Reading the binding surface of ATG10 through minibinder variants

A phenylalanine on a helix near the end of the target chain offers a binder a broad aromatic ring, in a site otherwise made largely of aliphatic and polar side chains. The target is the ubiquitin-like-conjugating enzyme ATG10 from Spiruromorpha, and the binder is a 63-residue miniprotein that meets it with its first and third helices. All structures here are predicted, and each outcome comes from comparing computed assessments of the interface, with nothing measured.

The target sequence: MGTISKAKFDQDIEELVRKTADFDISYQWHIKEHRNGQFCANNSVVERNGETIMRTFHITYSEIYNVPILWFIFSRQTGALLDIDEILEMIPVDTRKRLMADSLTSISQREHPFFNLFFYHIHPCKTAAVMKNVIYDNYIISWLSIFASLLHLLPLPNELFTKNDSSLIRVQNSE

The starting design: PPILTPGELLADIFFELMDIAARPGPRDDREREARRVVERRAPGRPFIANVASAFVQFLFHDQ

Co-folded model of the target and the binder:
Amino acid sequence: MGTISKAKFDQDIEELVRKTADFDISYQWHIKEHRNGQFCANNSVVERNGETIMRTFHITYSEIYNVPILWFIFSRQTGALLDIDEILEMIPVDTRKRLMADSLTSISQREHPFFNLFFYHIHPCKTAAVMKNVIYDNYIISWLSIFASLLHLLPLPNELFTKNDSSLIRVQNSE
Amino acid sequence: PPILTPGELLADIFFELMDIAARPGPRDDREREARRVVERRAPGRPFIANVASAFVQFLFHDQ
């Protein structure tokens, strides 16, 4: 309960990509193929303190937890990576302290499942419990809406929420 | 009051729910208050209401 199969994960990230294809580029998701599976990626640019920061987010499937994992890495135009303290400074100060104290949004650094590179990620251990009672048509969109909102580093466009309202109404009406 | 985007609204609701859950006092009273917050803040927004309601269930029963 609160988990998804790899097959459902694959279907749902493909739908996320389709539903975001007509958004502004910074809100789009794209399927990435790897020999051990697929994942999806979002890339955006933000200006902060006079410099340009590239934000990279990946959604991968965890075979251990049977839930998605949100990975992120931020870089300067020079290619230099931001450390966790620098990334957290991009979150509003009143929110940052609560995020760091909350075990639901525990951030750690791990080797990415598809690259020889360390990314930050939200630890998946409580994801199934959070998702257990969510009524969804697309698990990934519901899951992303929760964890991106809590993280405050990945803005989601209003159109994603309005598309979800229409989809959820159909699910509720078919019951 | 400022107009929140749906993501900002959802985050604001989540933190209010976490604050209620962390308070001392009877769990049933706190859970009831939390569910009233969802009803008050997410009228006519079935996605936000669904997700916020599931989060109440998580905070009070599945943590």

Each variant is made from the best design so far, called the parent, and compared with it. Its edits carry forward only if it becomes the new parent.

What does Phe15Asp + Ala54Tyr do to the starting design? Phe15, on the binder's first helix, rests against the target's Thr95 and Arg98, while Ala54, on the third, meets Asn133 and Val134. Predicted affinity decreases sharply, and the binder has no reliable placement. Trading a ring for a charge could be responsible, as could crowding at position 54.

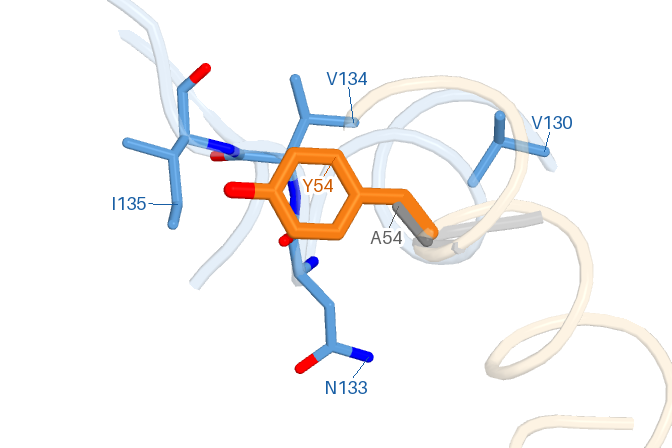
Ala54Tyr is laid onto the parent's pose near target Asn133 and Val134, with the old side chain gray, the new one orange and target residues blue. Each close-up shows one of several predicted models, with close polar atoms joined by dashes; the discussion ignores those that don't recur across predictions.

How does Pro46Lys + Ala54Thr fare? Pro46 lies early in the third helix, against the target's Asp165 and Ile169, and Ala54 sits on Asn133 and Val134. The pair is predicted to be severely damaging, and no dependable complex emerges. Even threonine may be too large at 54, though the loss of proline could also explain it.

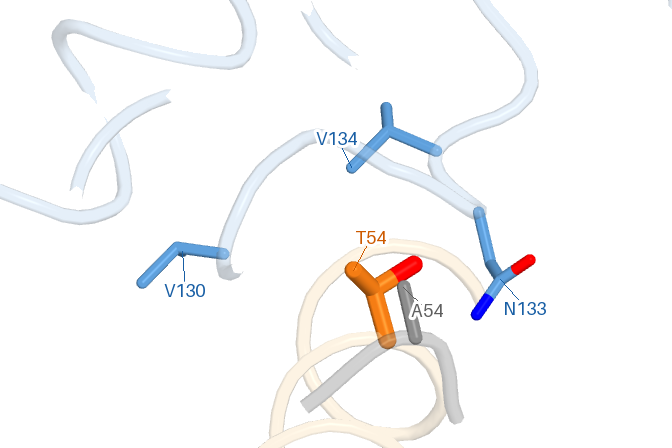
Ala54Thr is shown beside target Val130, Asn133 and Val134.

What about Phe58Val + Asp62Leu, near the binder's end? Phe58 covers the target's Leu104, Ala129 and Val130, and Asp62 forms a salt bridge with Lys132 and a hydrogen bond to Asn133. There is a large decrease in predicted affinity, with the binding mode left uncertain. Removing a ring from a nonpolar patch and an acid from beside a lysine may both contribute.

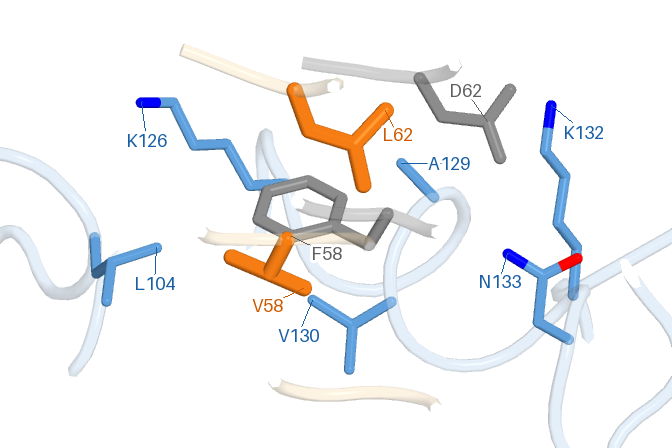
Phe58Val + Asp62Leu appears with target Leu104, Ala129, Val130, Lys132 and Asn133.

What happens with Ala54Lys alone? The alanine presents only a methyl group to the target's Asn133 and Val134. This edit is predicted to be highly damaging, and the binder cannot be placed with confidence. Here the effect belongs to position 54. The helix probably runs too close to the target to accommodate a long, charged side chain.

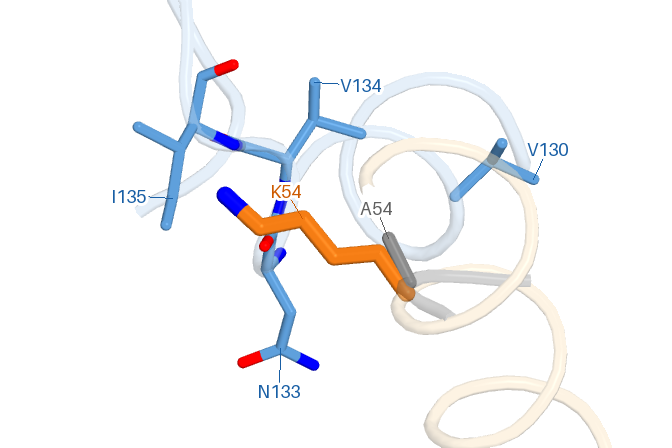
Ala54Lys is laid onto the parent's pose beside target Val130, Asn133, Val134 and Ile135.

How does the interface respond to Phe14Val + Phe47Met? Phe14, on the first helix, touches the target's Ile146 and Leu150. Phe47, on the third, sits among Ser142, Ser145, Phe161, Asn164 and Asp165, with a backbone hydrogen bond to Asp165. Predicted affinity decreases. Val14 reaches only Leu150, and Met47 lies against Ile141 and Phe161. Both replacements seem to fill less of the site, but their effects cannot be separated.

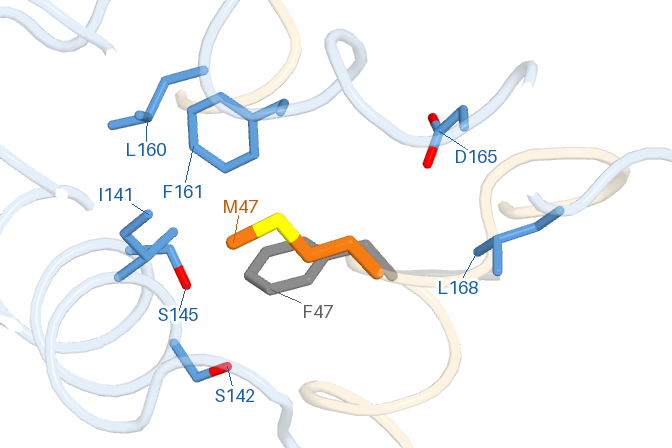
Phe47Met is shown among target Ile141, Ser142, Ser145 and Phe161.

What follows from Arg45Trp + Phe58Ile? Arg45, in the loop before the third helix, only grazes the target's Asp165, while Phe58 lies over Leu104, Ala129 and Val130. Predicted affinity decreases steeply, leaving no trustworthy arrangement of the two chains. A branched aliphatic residue may be a poor substitute for the ring at 58, although neither such replacement has been made alone.

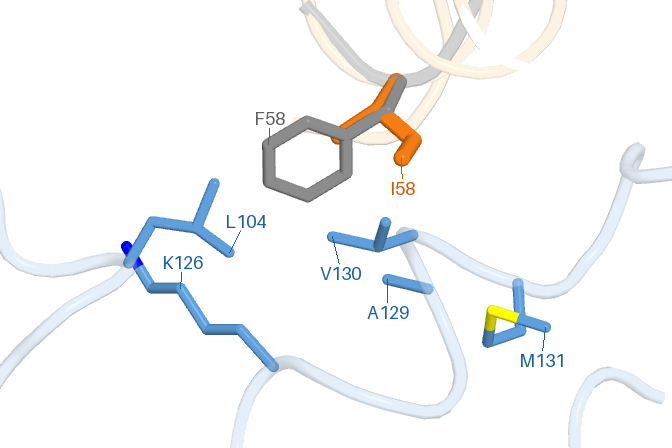
Phe58Ile is laid onto the parent's pose near target Leu104, Ala129 and Val130.

What does a single added hydroxyl do, in Phe47Tyr? The original ring lies between the target's Ser142, Ser145 and Phe161, next to Asn164 and Asp165. The edit is predicted to be damaging. Tyr47 keeps those neighbors, adds Leu168, and hydrogen bonds to Ser145 and the backbone of Ser142, while the binder's Pro46 loses touch with Asp165. The new bonds may not repay the cost of fitting a longer side chain and taking its hydroxyl out of water.

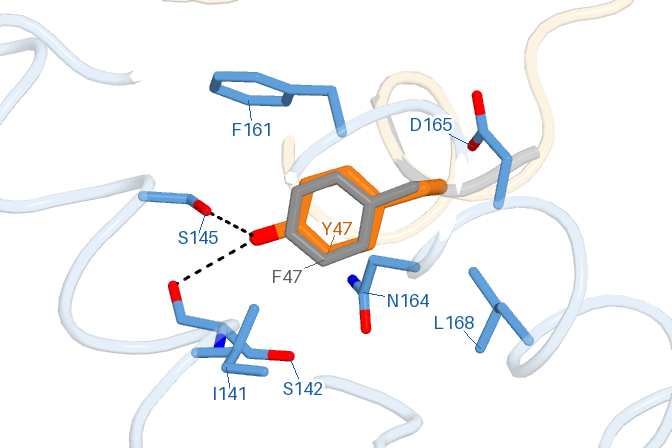
Phe47Tyr appears among target Ser142, Ser145, Phe161 and Leu168.

How about Val51Leu, midway along the third helix? The valine touches just the target's Ile146. Predicted affinity increases greatly, and this variant becomes the parent. Leu51 keeps Ile146 and also reaches Val134 and Ser142. The longer nonpolar side chain probably fills space that valine leaves open, and leucine is generally more at home in a helix.

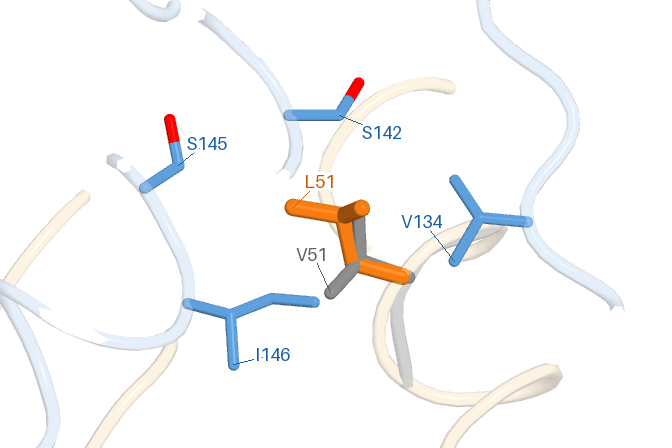
Val51Leu is shown with target Val134, Ser142 and Ile146.

Where does Leu51Met + Phe58Tyr lead? Leu51 spans the target's Val134, Ser142 and Ile146, and Phe58 rests on Leu104, Ala129 and Val130. The pair is predicted to be advantageous, and both edits pass into the new parent. Met51 exchanges Val134 for Ser145, Tyr58 keeps Ala129 and Val130 but leaves Leu104, and the binder's Leu10 picks up Ile146. Flexible methionine may let the helices settle differently, but the contacts give no clear reason to credit either edit.

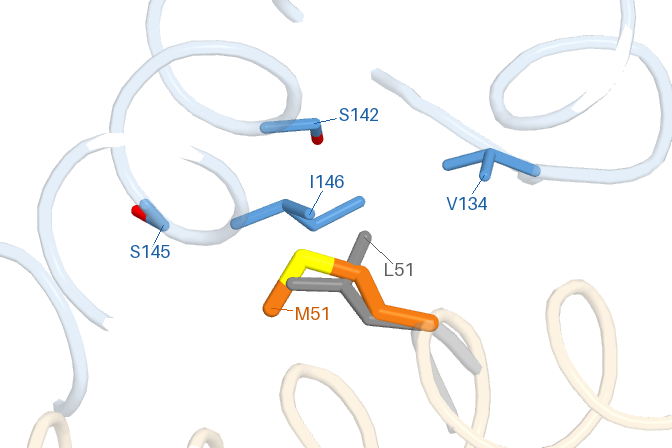
Leu51Met appears beside target Val134, Ser142, Ser145 and Ile146.

What is the effect of Pro46Ile? The proline meets the target's Asp165 and Ile169. Predicted affinity decreases. Ile46 lies against Leu168 and Ile169, and the binder's Leu10 shifts from Ile146 to Ser149. Proline often suits the first turn of a helix, so its rigidity may matter more here than extra nonpolar surface.

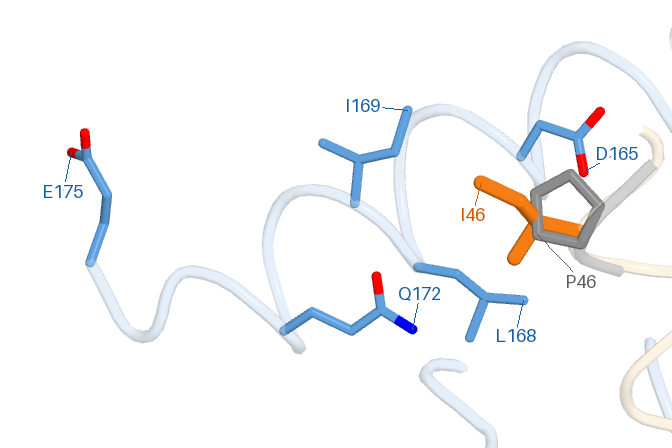
Pro46Ile is shown near target Asp165, Leu168 and Ile169.

How does Phe14Leu + Phe47His compare with the parent? Phe14 covers the target's Ile146 and Leu150, while Phe47 has a broad set of neighbors, including Ile141, Ser145, Phe161 and Asp165. The pair is predicted to be tolerated, with no real gain, so the parent stays. Leu14 keeps both contacts, His47 retains only Phe161, and the binder's Leu10 moves from Ile146 to Ser149 and Phe161 as its Ile48 leaves that ring. Leucine appears sufficient at 14, but the contacts do not explain why the losses at 47 cost so little.

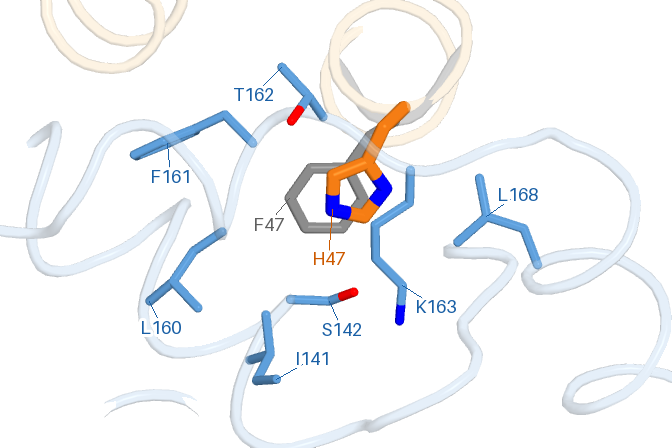
Phe47His appears with target Ile141, Ser142, Phe161 and Leu168.

What does Phe15Ile change? In this parent, Phe15 touches the target's Thr95, Arg98 and Leu150, with a backbone hydrogen bond to Arg98. Predicted affinity is essentially unchanged. Ile15 meets only Arg98, but the binder's Thr5 gains Asn158, and its Leu10 and Phe14 gain Ser149, with Leu10 leaving Ile146. Small adjustments along the helix may make up for the missing ring.

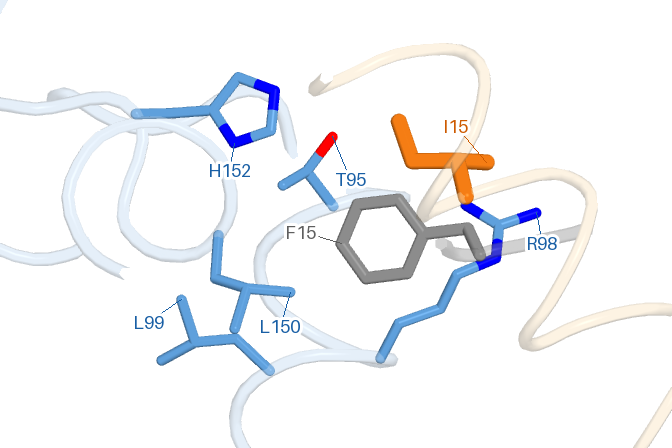
Phe15Ile is shown beside target Thr95, Arg98 and Leu150.

And Phe47Ser + Asn50Tyr? Phe47 occupies the space around the target's Ile141, Ser145 and Phe161, while Asn50, a turn along the helix, touches Ile135 and hydrogen bonds to its backbone. The combination is predicted to be very damaging, and the binder's position becomes unclear. Serine would leave much of the ring's space empty, and tyrosine is unlikely to reproduce the short amide's hydrogen bond. Either could account for the result.

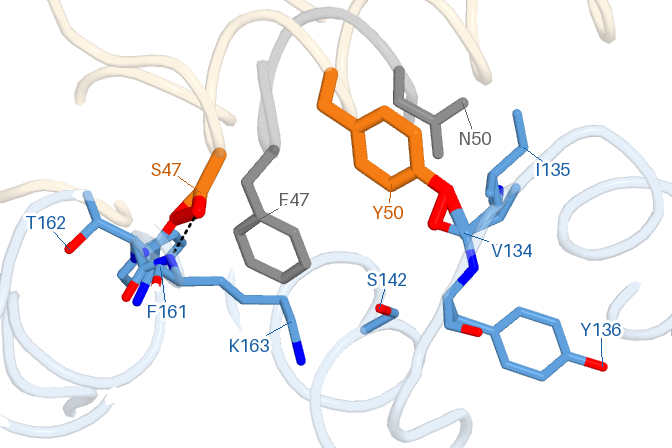
Phe47Ser + Asn50Tyr appears with target Val134, Ile135, Ser142 and Phe161.

What difference does one carbon make, in Ile48Val? Ile48, on the third helix, leans on the target's Phe161. The result is a decrease in predicted affinity. Val48 only brushes Phe161 and Asp165, while the binder's Thr5 gains Asn158 and its Leu10 trades Ile146 for Ser149. Valine is probably too short to sit snugly against the ring.

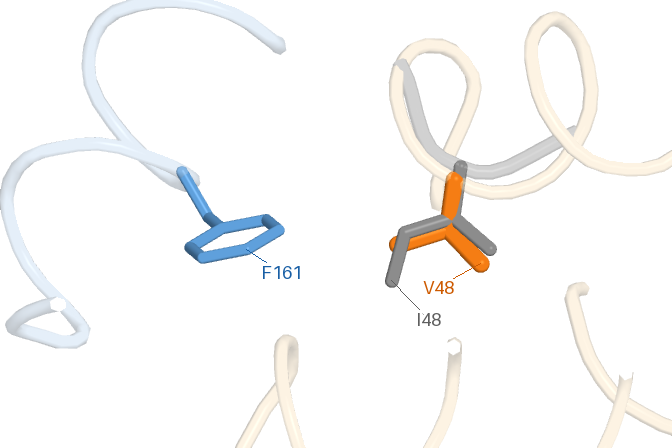
Ile48Val is shown next to target Phe161.

What comes of Gly7Gln + Phe14Leu, both in the first helix? Gly7 makes only glancing contact with the target's Ser149 and Phe161, and Phe14 lies on Ile146 and Leu150. Predicted affinity increases, making this variant the parent. Gln7 fits against Ser149, Pro155, Leu156 and Phe161 and hydrogen bonds to the backbones of Leu154 and Leu156, while Leu14 keeps the old ring's partners. Elsewhere in the binder, Phe15 gains His152 and Met51 gains Val134, though Leu10 lets go of Ile146, and Phe47 loses Asn164 and its bond to Asp165. Glutamine's amide suits exposed loop backbone and offers a plausible explanation, but no variant tests it alone.

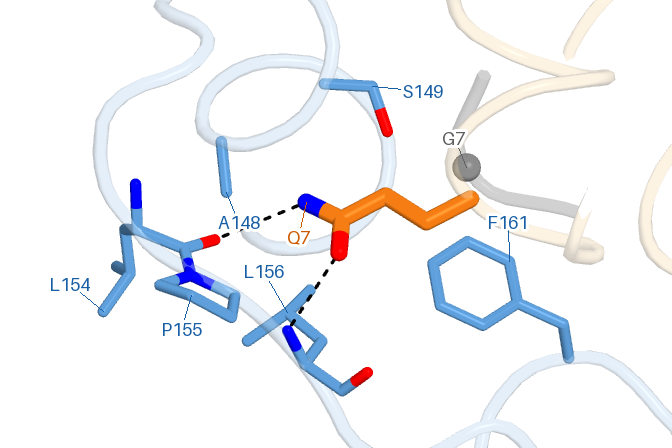
Gly7Gln appears among target Ser149, Leu154, Pro155, Leu156 and Phe161.

How does Ala11Tyr + Ala54His turn out? Ala11, on the first helix, faces the target's Ser149, and Ala54 faces Asn133 and Val134. Together the edits are predicted to be severely damaging. Tyr11 reaches Thr95 and His152 and hydrogen bonds to Thr95, and His54 bonds to the backbone of Asn133. However, the binder's Gln7, Phe15 and Met51 lose Ser149, His152 and Val134, respectively. Large rings at close approaches may displace their neighbors even while making bonds of their own.

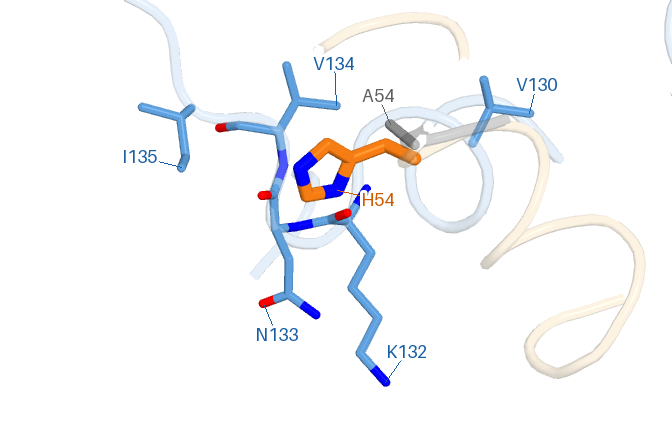
Ala54His is shown beside target Val130, Asn133 and Val134.

What if two earlier edits are reversed, with Met51Leu + Tyr58Phe? Met51 now touches the target's Val134, Ser142 and Ile146, and Tyr58 covers Leu104, Ala129 and Val130. Predicted affinity holds about level, and the parent is kept. Both replacements preserve those contacts, and Phe58 adds Lys126. The binder's Phe47 regains Asn164 and its bond to Asp165, and its Ile48 meets Phe161. The earlier advantage of methionine with tyrosine seems to depend on the surrounding sequence.

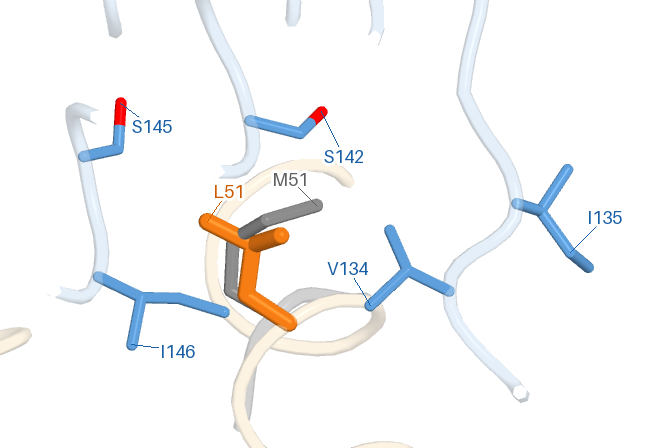
Met51Leu appears with target Val134, Ser142 and Ile146.

What does the site make of Leu10Ile + Ala54Gly? Leu10, on the first helix, rests on the target's Ser145, Ser149 and Phe161, and Ala54 on Asn133 and Val134. These edits are predicted to be tolerated, without displacing the parent. Ile10 keeps only Phe161, Gly54 hardly reaches the target, and Met51 loses Val134. Contacts gained by the binder's Pro46 and Phe47 may compensate, and the result fits the idea that position 54 mainly needs to be small.

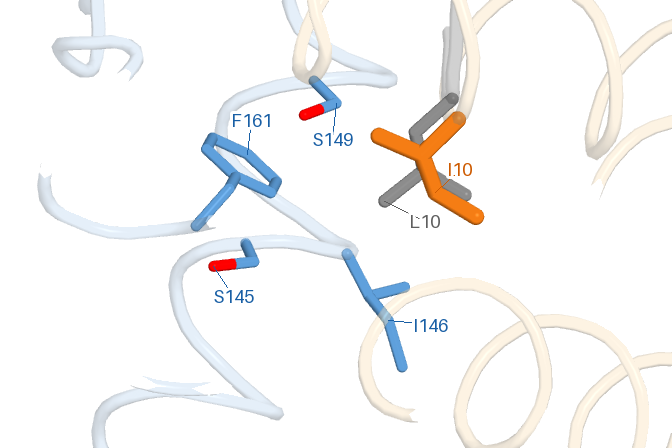
Leu10Ile is shown near target Ser145, Ser149 and Phe161.

What happens when Asp19Asn removes a charge? Asp19, on the first helix, forms a salt bridge with the target's Arg98. There is no appreciable change in predicted affinity. Asn19 only skims the arginine, which suggests that the bridge contributes little, perhaps because water competes for both charges.

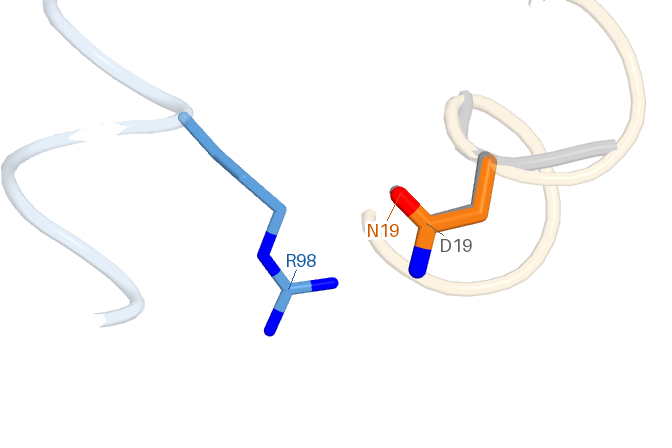
Asp19Asn appears beside target Arg98.

The best design overall carries Gly7Gln + Phe14Leu + Val51Met + Phe58Tyr relative to the start. Its predicted affinity is far higher, and its interface is modelled with confidence.

The final sequence: PPILTPQELLADILFELMDIAARPGPRDDREREARRVVERRAPGRPFIANMASAFVQYLFHDQ

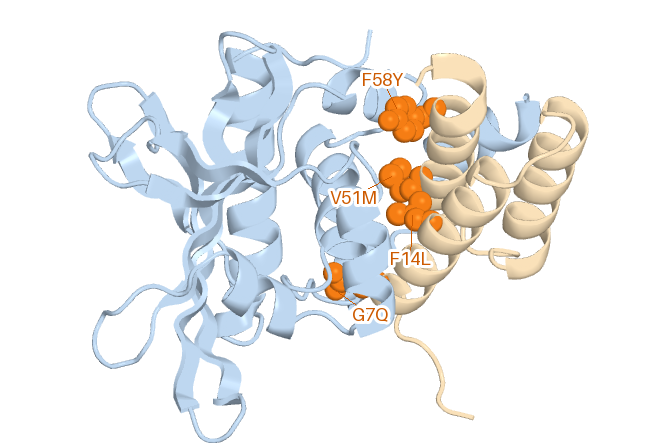
The whole final complex is shown with the target pale blue, the binder pale orange and the side chains that differ from the start as orange spheres.

On the binder's third helix, the predictions favor leucine or methionine at 51, long enough to span the target's Val134, Ser142 and Ile146. Position 54 should be alanine or glycine, since every variant with something larger there has much lower predicted affinity. Phenylalanine or tyrosine at 58 suits the nonpolar patch around the target's Val130, though the evidence against smaller residues comes from paired edits. Near the target's Phe161 and Ile169, the predictions favor keeping Pro46, Phe47 and Ile48, with histidine tolerated at 47 in one pair and tyrosine disfavored. The polar contacts of the binder's Asn50 and Asp62 look worth retaining, although neither is tested alone.

On the first helix, the favored combination is glutamine at 7, bonding to the target's loop backbone, with leucine at 14 on Ile146 and Leu150. Positions 10, 15 and 19 allow some latitude, and alanine remains the safer choice at 11. Above all, the predictions argue against adding bulk where a helix already lies close to the target, even when the larger side chain offers a new hydrogen bond.